Designing a minibinder against the N-terminal domain of RimO

Our target is the MTTase N-terminal domain of RimO, the ribosomal protein uS12 methylthiotransferase, from Anaeromyxobacter sp.: TRVYLHTLGCPKNRVDSEVMLGTLTGAGYRLERDPAQADVIVVNTCGFIESAKEESVDAIVELAGMKQEGRCKKLVVTGCLVQRHAEELSAELPEVDHFLGTGAYAEIARVVSDAQA

We start from this 74-residue minibinder: SEEERQLRRAAYLIGRIDAIWERQGPLSEEQLRRDLRRSLRLAGPRALEAVLATYEGPEAPTARRIFREVAAAQ

The target site is largely helical and rich in acids, including Asp58, Glu69, Glu92 and Glu95, with nonpolar footholds at Val61, Ala64 and Pro94. The binder meets it with its first two helices. Every structure and outcome we will see is computed, and none is measured.

1. We change binder tyrosine 12 to histidine and proline 45 to arginine. The predicted interaction loses strength against the starting design, our working design for now. Tyr12 lies against target Ala64, Gly65 and Gln68 and hydrogen-bonds to Glu95, while Pro45, in helix 3, has no lasting contact. The mutant cannot be placed reliably, so its contacts offer no explanation.

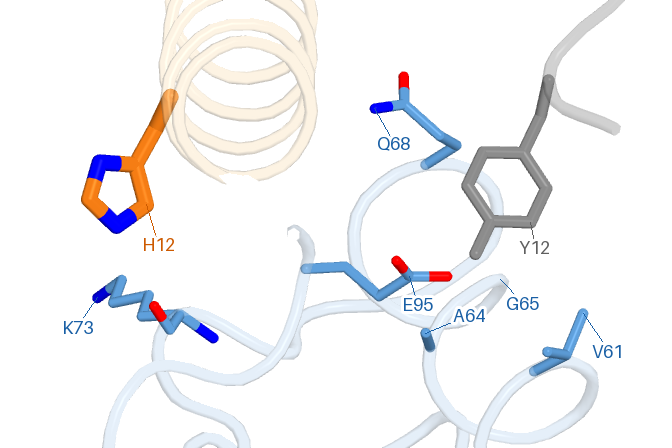
Tyrosine 12 to histidine, overlaid on the earlier pose near target Ala64, Gln68 and Glu95, with the old side chain gray, the new one orange and target residues blue. Here and below, any dashes link polar atoms that lie close in one sampled model; the description keeps to bonds found in a majority of the models.

2. Arginine 9 goes to serine and arginine 38 to lysine. Versus the working design, this is predicted to be a much weaker binder. The arginines form salt bridges with target Glu69 and Asp58, respectively. Serine has no charge and lysine offers fewer hydrogen bonds, which may be why no dependable pose emerges.

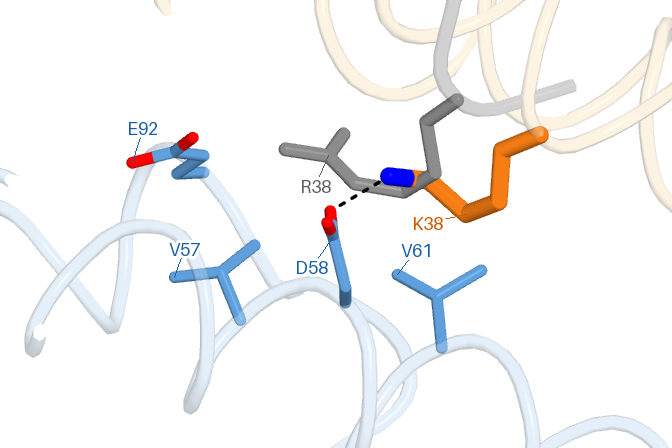
Arginine 38 to lysine, beside target Asp58 and Val61.

3. Now take tyrosine 12 to histidine with valine 51 to isoleucine. The computed interaction suffers. Val51, in helix 3, has no regular contact to lose, and the pose is too uncertain to show what His12 does.

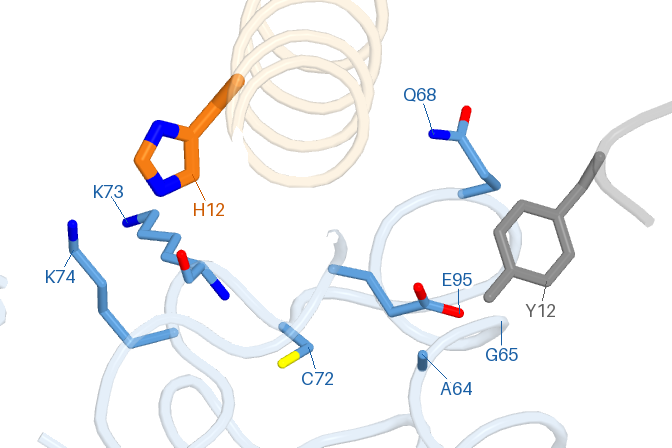
Tyrosine 12 to histidine, overlaid on the earlier pose near target Ala64, Gln68 and Glu95.

4. We change leucine 13 to arginine, isoleucine 20 to valine and arginine 23 to glutamine. The mutant is expected to stick far less tightly, and its placement is unclear. Leu13 only grazes target Val61, but Ile20 and Arg23 both rest on Pro94, and Arg23 hydrogen-bonds to Ser90. Shorter side chains may fall short of this patch.

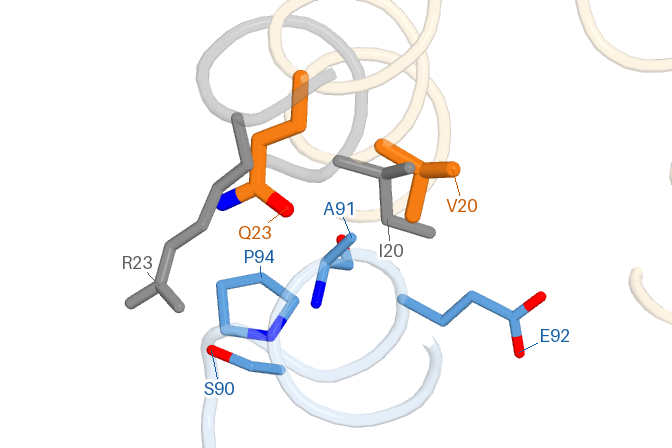
Arginine 23 to glutamine and isoleucine 20 to valine, near target Ser90 and Pro94.

5. Arginine 16 becomes serine and arginine 38 becomes tryptophan. The modelled interaction loses a great deal of strength, with no settled pose. These arginines flank target Val61 and pair with Glu95 and Asp58, respectively. Neither replacement can form a salt bridge, a likely cost on so acidic a surface.

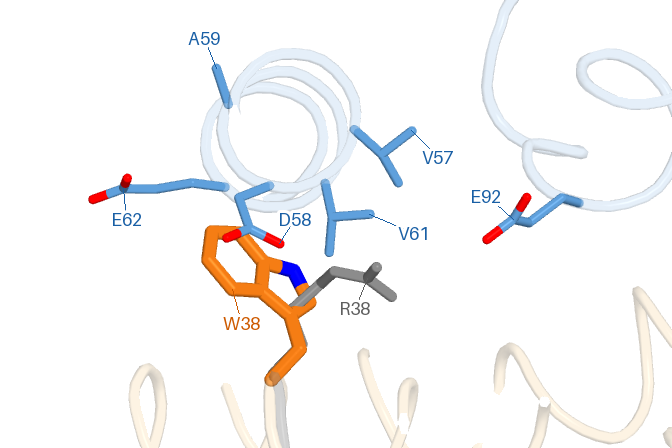
Arginine 38 to tryptophan, overlaid on the earlier pose near target Asp58 and Val61.

6. Next come leucine 13 to phenylalanine and arginine 41 to methionine. The prediction is a much weaker binder, without a trustworthy pose. Methionine cannot reproduce Arg41's salt bridge to target Asp58, though the bulkier Phe13 near Val61 could also be responsible.

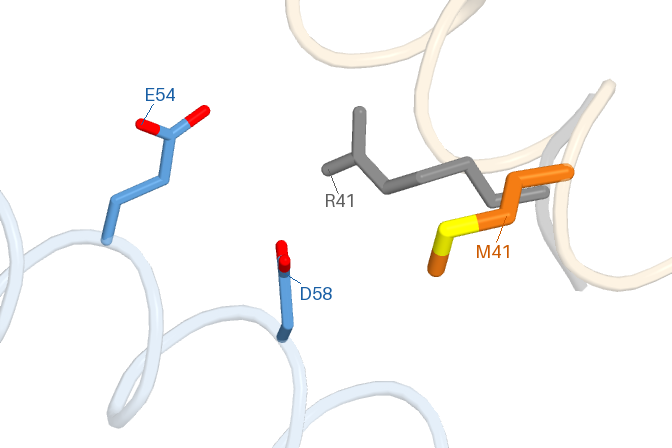
Arginine 41 to methionine, overlaid on the earlier pose near target Glu54 and Asp58.

7. We combine tyrosine 12 to histidine, aspartate 35 to isoleucine and glutamate 59 to tyrosine. The predicted interaction benefits greatly, and this becomes the working design. His12 keeps the contact with target Ala64 and the hydrogen bond to Glu95. Binder Arg38 and Arg41 gain salt bridges to target Glu54, and Arg5 now touches Glu69.

Neither Ile35 nor Tyr59 holds a contact, but removing two negative charges may ease repulsion from the acidic target. Remember that His12 also appears in two mutants that fare worse, so we cannot credit it alone.

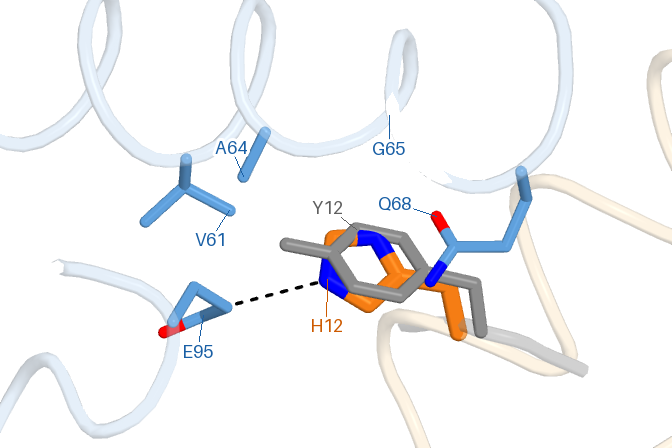
Tyrosine 12 to histidine, among target Ala64, Gln68 and Glu95.

8. Arginine 5 goes to isoleucine, arginine 9 to leucine and histidine 12 to glutamine. This mutant is computed to stick far less tightly. Ile5 and Leu9 make no sustained contact near target Glu69, and Gln12 trades the hydrogen bond to Glu95 for one to the Val61 backbone. Binder Ala19, Arg23 and Arg38 also lose contacts, suggesting a wider shift.

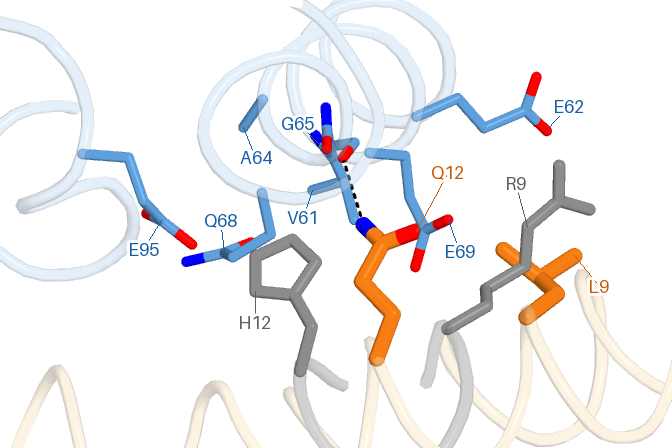
Histidine 12 to glutamine and arginine 9 to leucine, near target Val61, Glu69 and Glu95.

9. We change arginine 5 to tyrosine and arginine 23 to isoleucine. The predicted interaction loses strength. Tyr5 still leans on target Glu69, and Ile23 on Pro94, but the Ala91 contact and the hydrogen bond to the Ser90 backbone disappear. Isoleucine has no side-chain donor, which plausibly contributes.

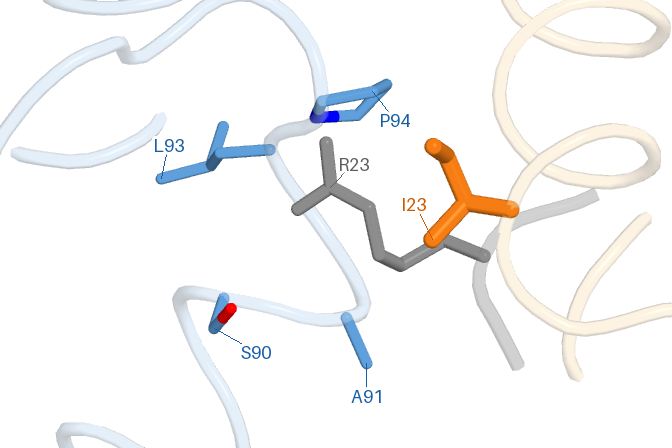
Arginine 23 to isoleucine, beside target Ser90, Ala91 and Pro94.

10. Here we have arginine 16 to glycine, isoleucine 20 to valine and arginine 23 to leucine. The model predicts a much weaker binder and cannot position it with confidence. All three original residues engage the target stretch from Ser90 to Glu95. Glycine removes Arg16's salt bridge and hydrogen bond, and may also loosen the helix.

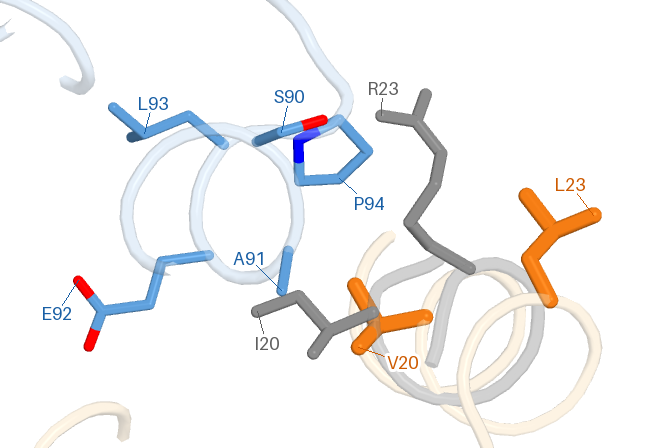
Arginine 23 to leucine and isoleucine 20 to valine, overlaid on the earlier pose near target Ser90 and Pro94.

11. Isoleucine 20 becomes threonine and arginine 23 becomes glutamine. The computed interaction suffers badly, and the pose is unresolved. Threonine offers target Pro94 less nonpolar surface, while glutamine can donate a hydrogen bond but may not reach Ser90.

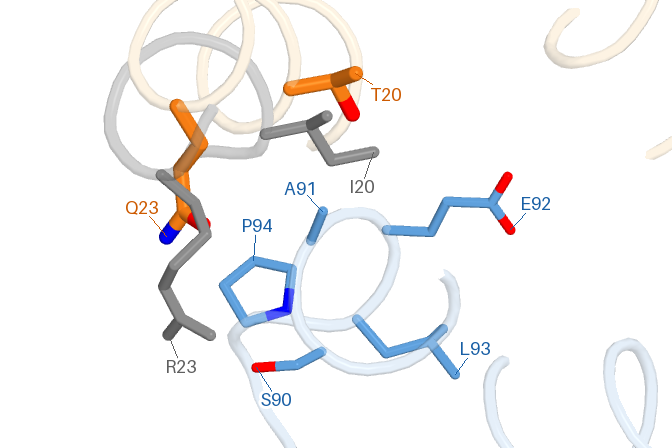
Arginine 23 to glutamine and isoleucine 20 to threonine, near target Ser90 and Pro94.

12. We change arginine 9 to lysine, isoleucine 20 to tyrosine and arginine 34 to lysine. The mutant is predicted to stick far less tightly. Lys9 gains a salt bridge to target Glu62, Lys34 keeps one to Glu92, and Tyr20 hydrogen-bonds to the Glu92 backbone. Yet binder positions 19 and 20 both leave Pro94, His12 swaps Glu95 for the Val61 backbone, and Arg5 leaves Glu69. Perhaps the large ring displaces helix 1.

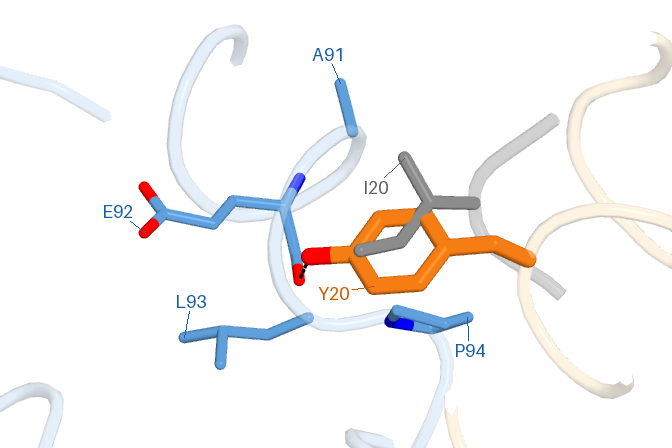
Isoleucine 20 to tyrosine, beside target Glu92 and Pro94.

13. Now take arginine 23 to tyrosine and arginine 38 to tyrosine. The modelled interaction loses much of its strength, leaving no credible pose. Arg23 bonds to the target's Ser90 backbone, and Arg38 bridges Glu54 and Asp58 while lying across Val57 and Val61. Neutral rings could supply packing, but not the charge pairing.

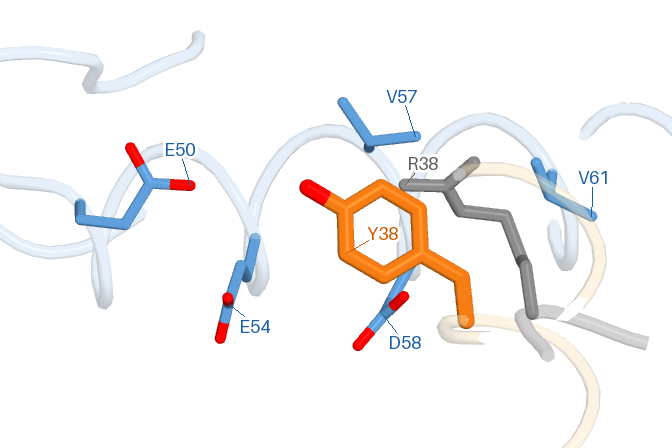
Arginine 38 to tyrosine, near target Glu54, Asp58 and Val61.

14. Tryptophan 21 goes to arginine and proline 45 to arginine. This is predicted to be the stronger binder, and it becomes the working design. Neither position has a lasting target contact before or after, so direct contacts do not explain the gain. Extra positive charge may help at a distance, although Arg45 is also present in the less successful mutant 1.

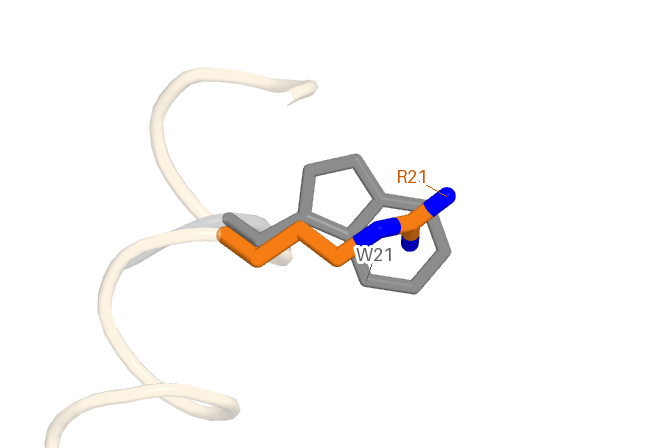
Tryptophan 21 to arginine, with no target residue close enough to draw.

15. We change arginine 16 to lysine, arginine 41 to lysine and leucine 42 to arginine. The predicted interaction suffers heavily, and the binder's position is uncertain. Lysines keep the charge but may not match the arginines' bonds to target Glu92, Glu95, Glu54 and Asp58. Arg42 also puts a charge where leucine meets nonpolar Val61. Evidently, more positive charge is not enough.

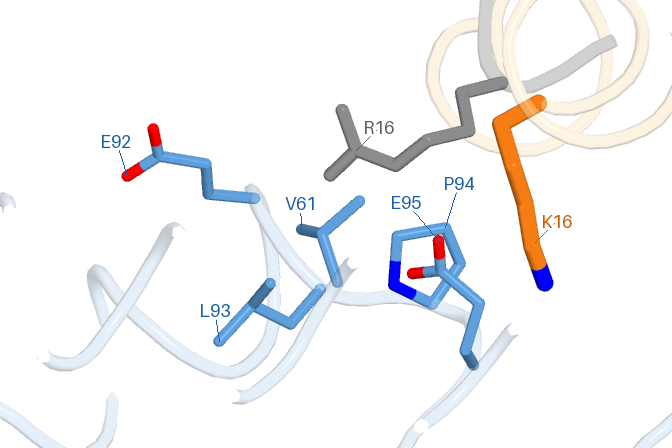
Arginine 16 to lysine, overlaid on the earlier pose near target Val61, Glu92 and Glu95.

16. Alanine 19 becomes proline and arginine 38 becomes glutamate. The mutant is expected to stick far less tightly, and no firm pose is found. Arg38 now pairs with target Glu54, Asp58 and Glu92, all of which should repel a glutamate. Proline may also kink helix 1 where Ala19 meets target Pro94.

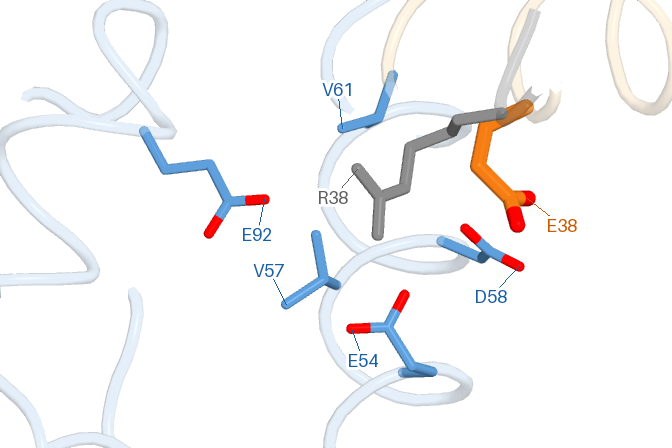
Arginine 38 to glutamate, overlaid on the earlier pose among target Glu54, Asp58 and Glu92.

17. Next are alanine 19 to leucine and isoleucine 20 to leucine. The computed interaction loses strength. Both leucines retain target Pro94, with Leu19 also reaching Glu95 and Leu20 reaching Glu92. Binder Arg9 gains a salt bridge to target Glu62 and Gln24 bonds to the Ala91 backbone, while Arg38 stops packing against Asp58. These mostly added contacts do not readily explain the decline.

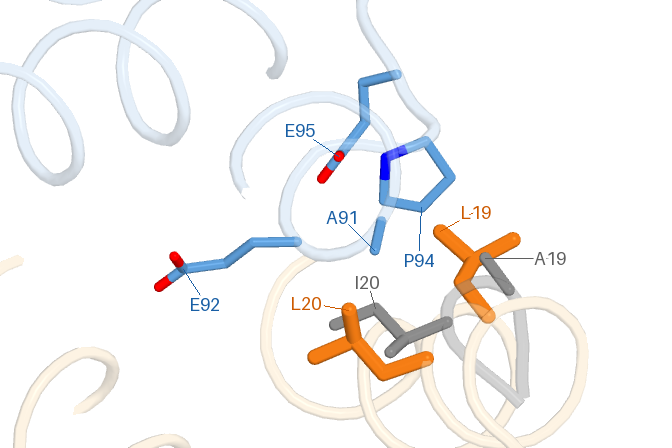
Isoleucine 20 to leucine and alanine 19 to leucine, around target Glu92, Pro94 and Glu95.

18. We change arginine 16 to methionine and arginine 38 to proline. The prediction is a much weaker binder that cannot be placed reliably. Methionine might still cover target Val61, but neither replacement can pair with the surrounding acids, and proline probably disturbs helix 2.

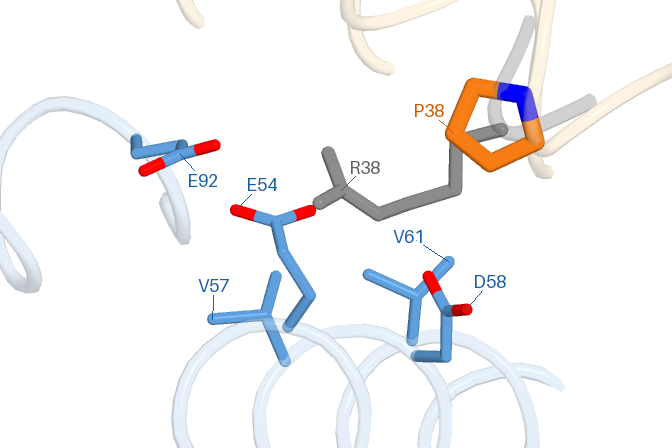
Arginine 38 to proline, overlaid on the earlier pose near target Glu54, Asp58 and Glu92.

The best design overall is mutant 14, which carries His12, Arg21, Ile35, Arg45 and Tyr59. It has a confidently modelled interface and is predicted to bind far better than the starting design: SEEERQLRRAAHLIGRIDAIRERQGPLSEEQLRRILRRSLRLAGRRALEAVLATYEGPYAPTARRIFREVAAAQ

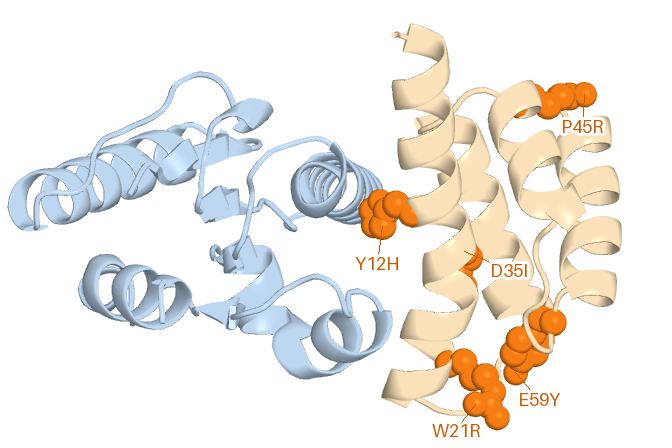
The final complex, with the target pale blue, the binder pale orange and the side chains that differ from the start as orange spheres.

So what does this target want? The predictions favor arginines that pair with its acids: binder Arg16 with Glu95, Arg38 with Glu54, Asp58 and Glu92, and Arg41 with Glu54 and Asp58. At the edges, binder Arg9 meets Glu69 and Arg34 meets Glu92. They also favor hydrogen-bonding side chains at binder positions 12 and 23, with histidine reaching Glu95 and arginine reaching the Ser90 backbone. Nonpolar side chains complete the fit, with Ala19 and Ile20 on target Pro94 and Leu42 on Val61. Away from the interface, fewer acids and more arginines accompany the predicted gains.

The predictions argue against replacing the central arginines, even with lysine, and against resizing the side chains on target Pro94 or putting proline or glycine into the contacting helices. Because every mutant combines edits, these are patterns across designs, and no single edit's effect is isolated.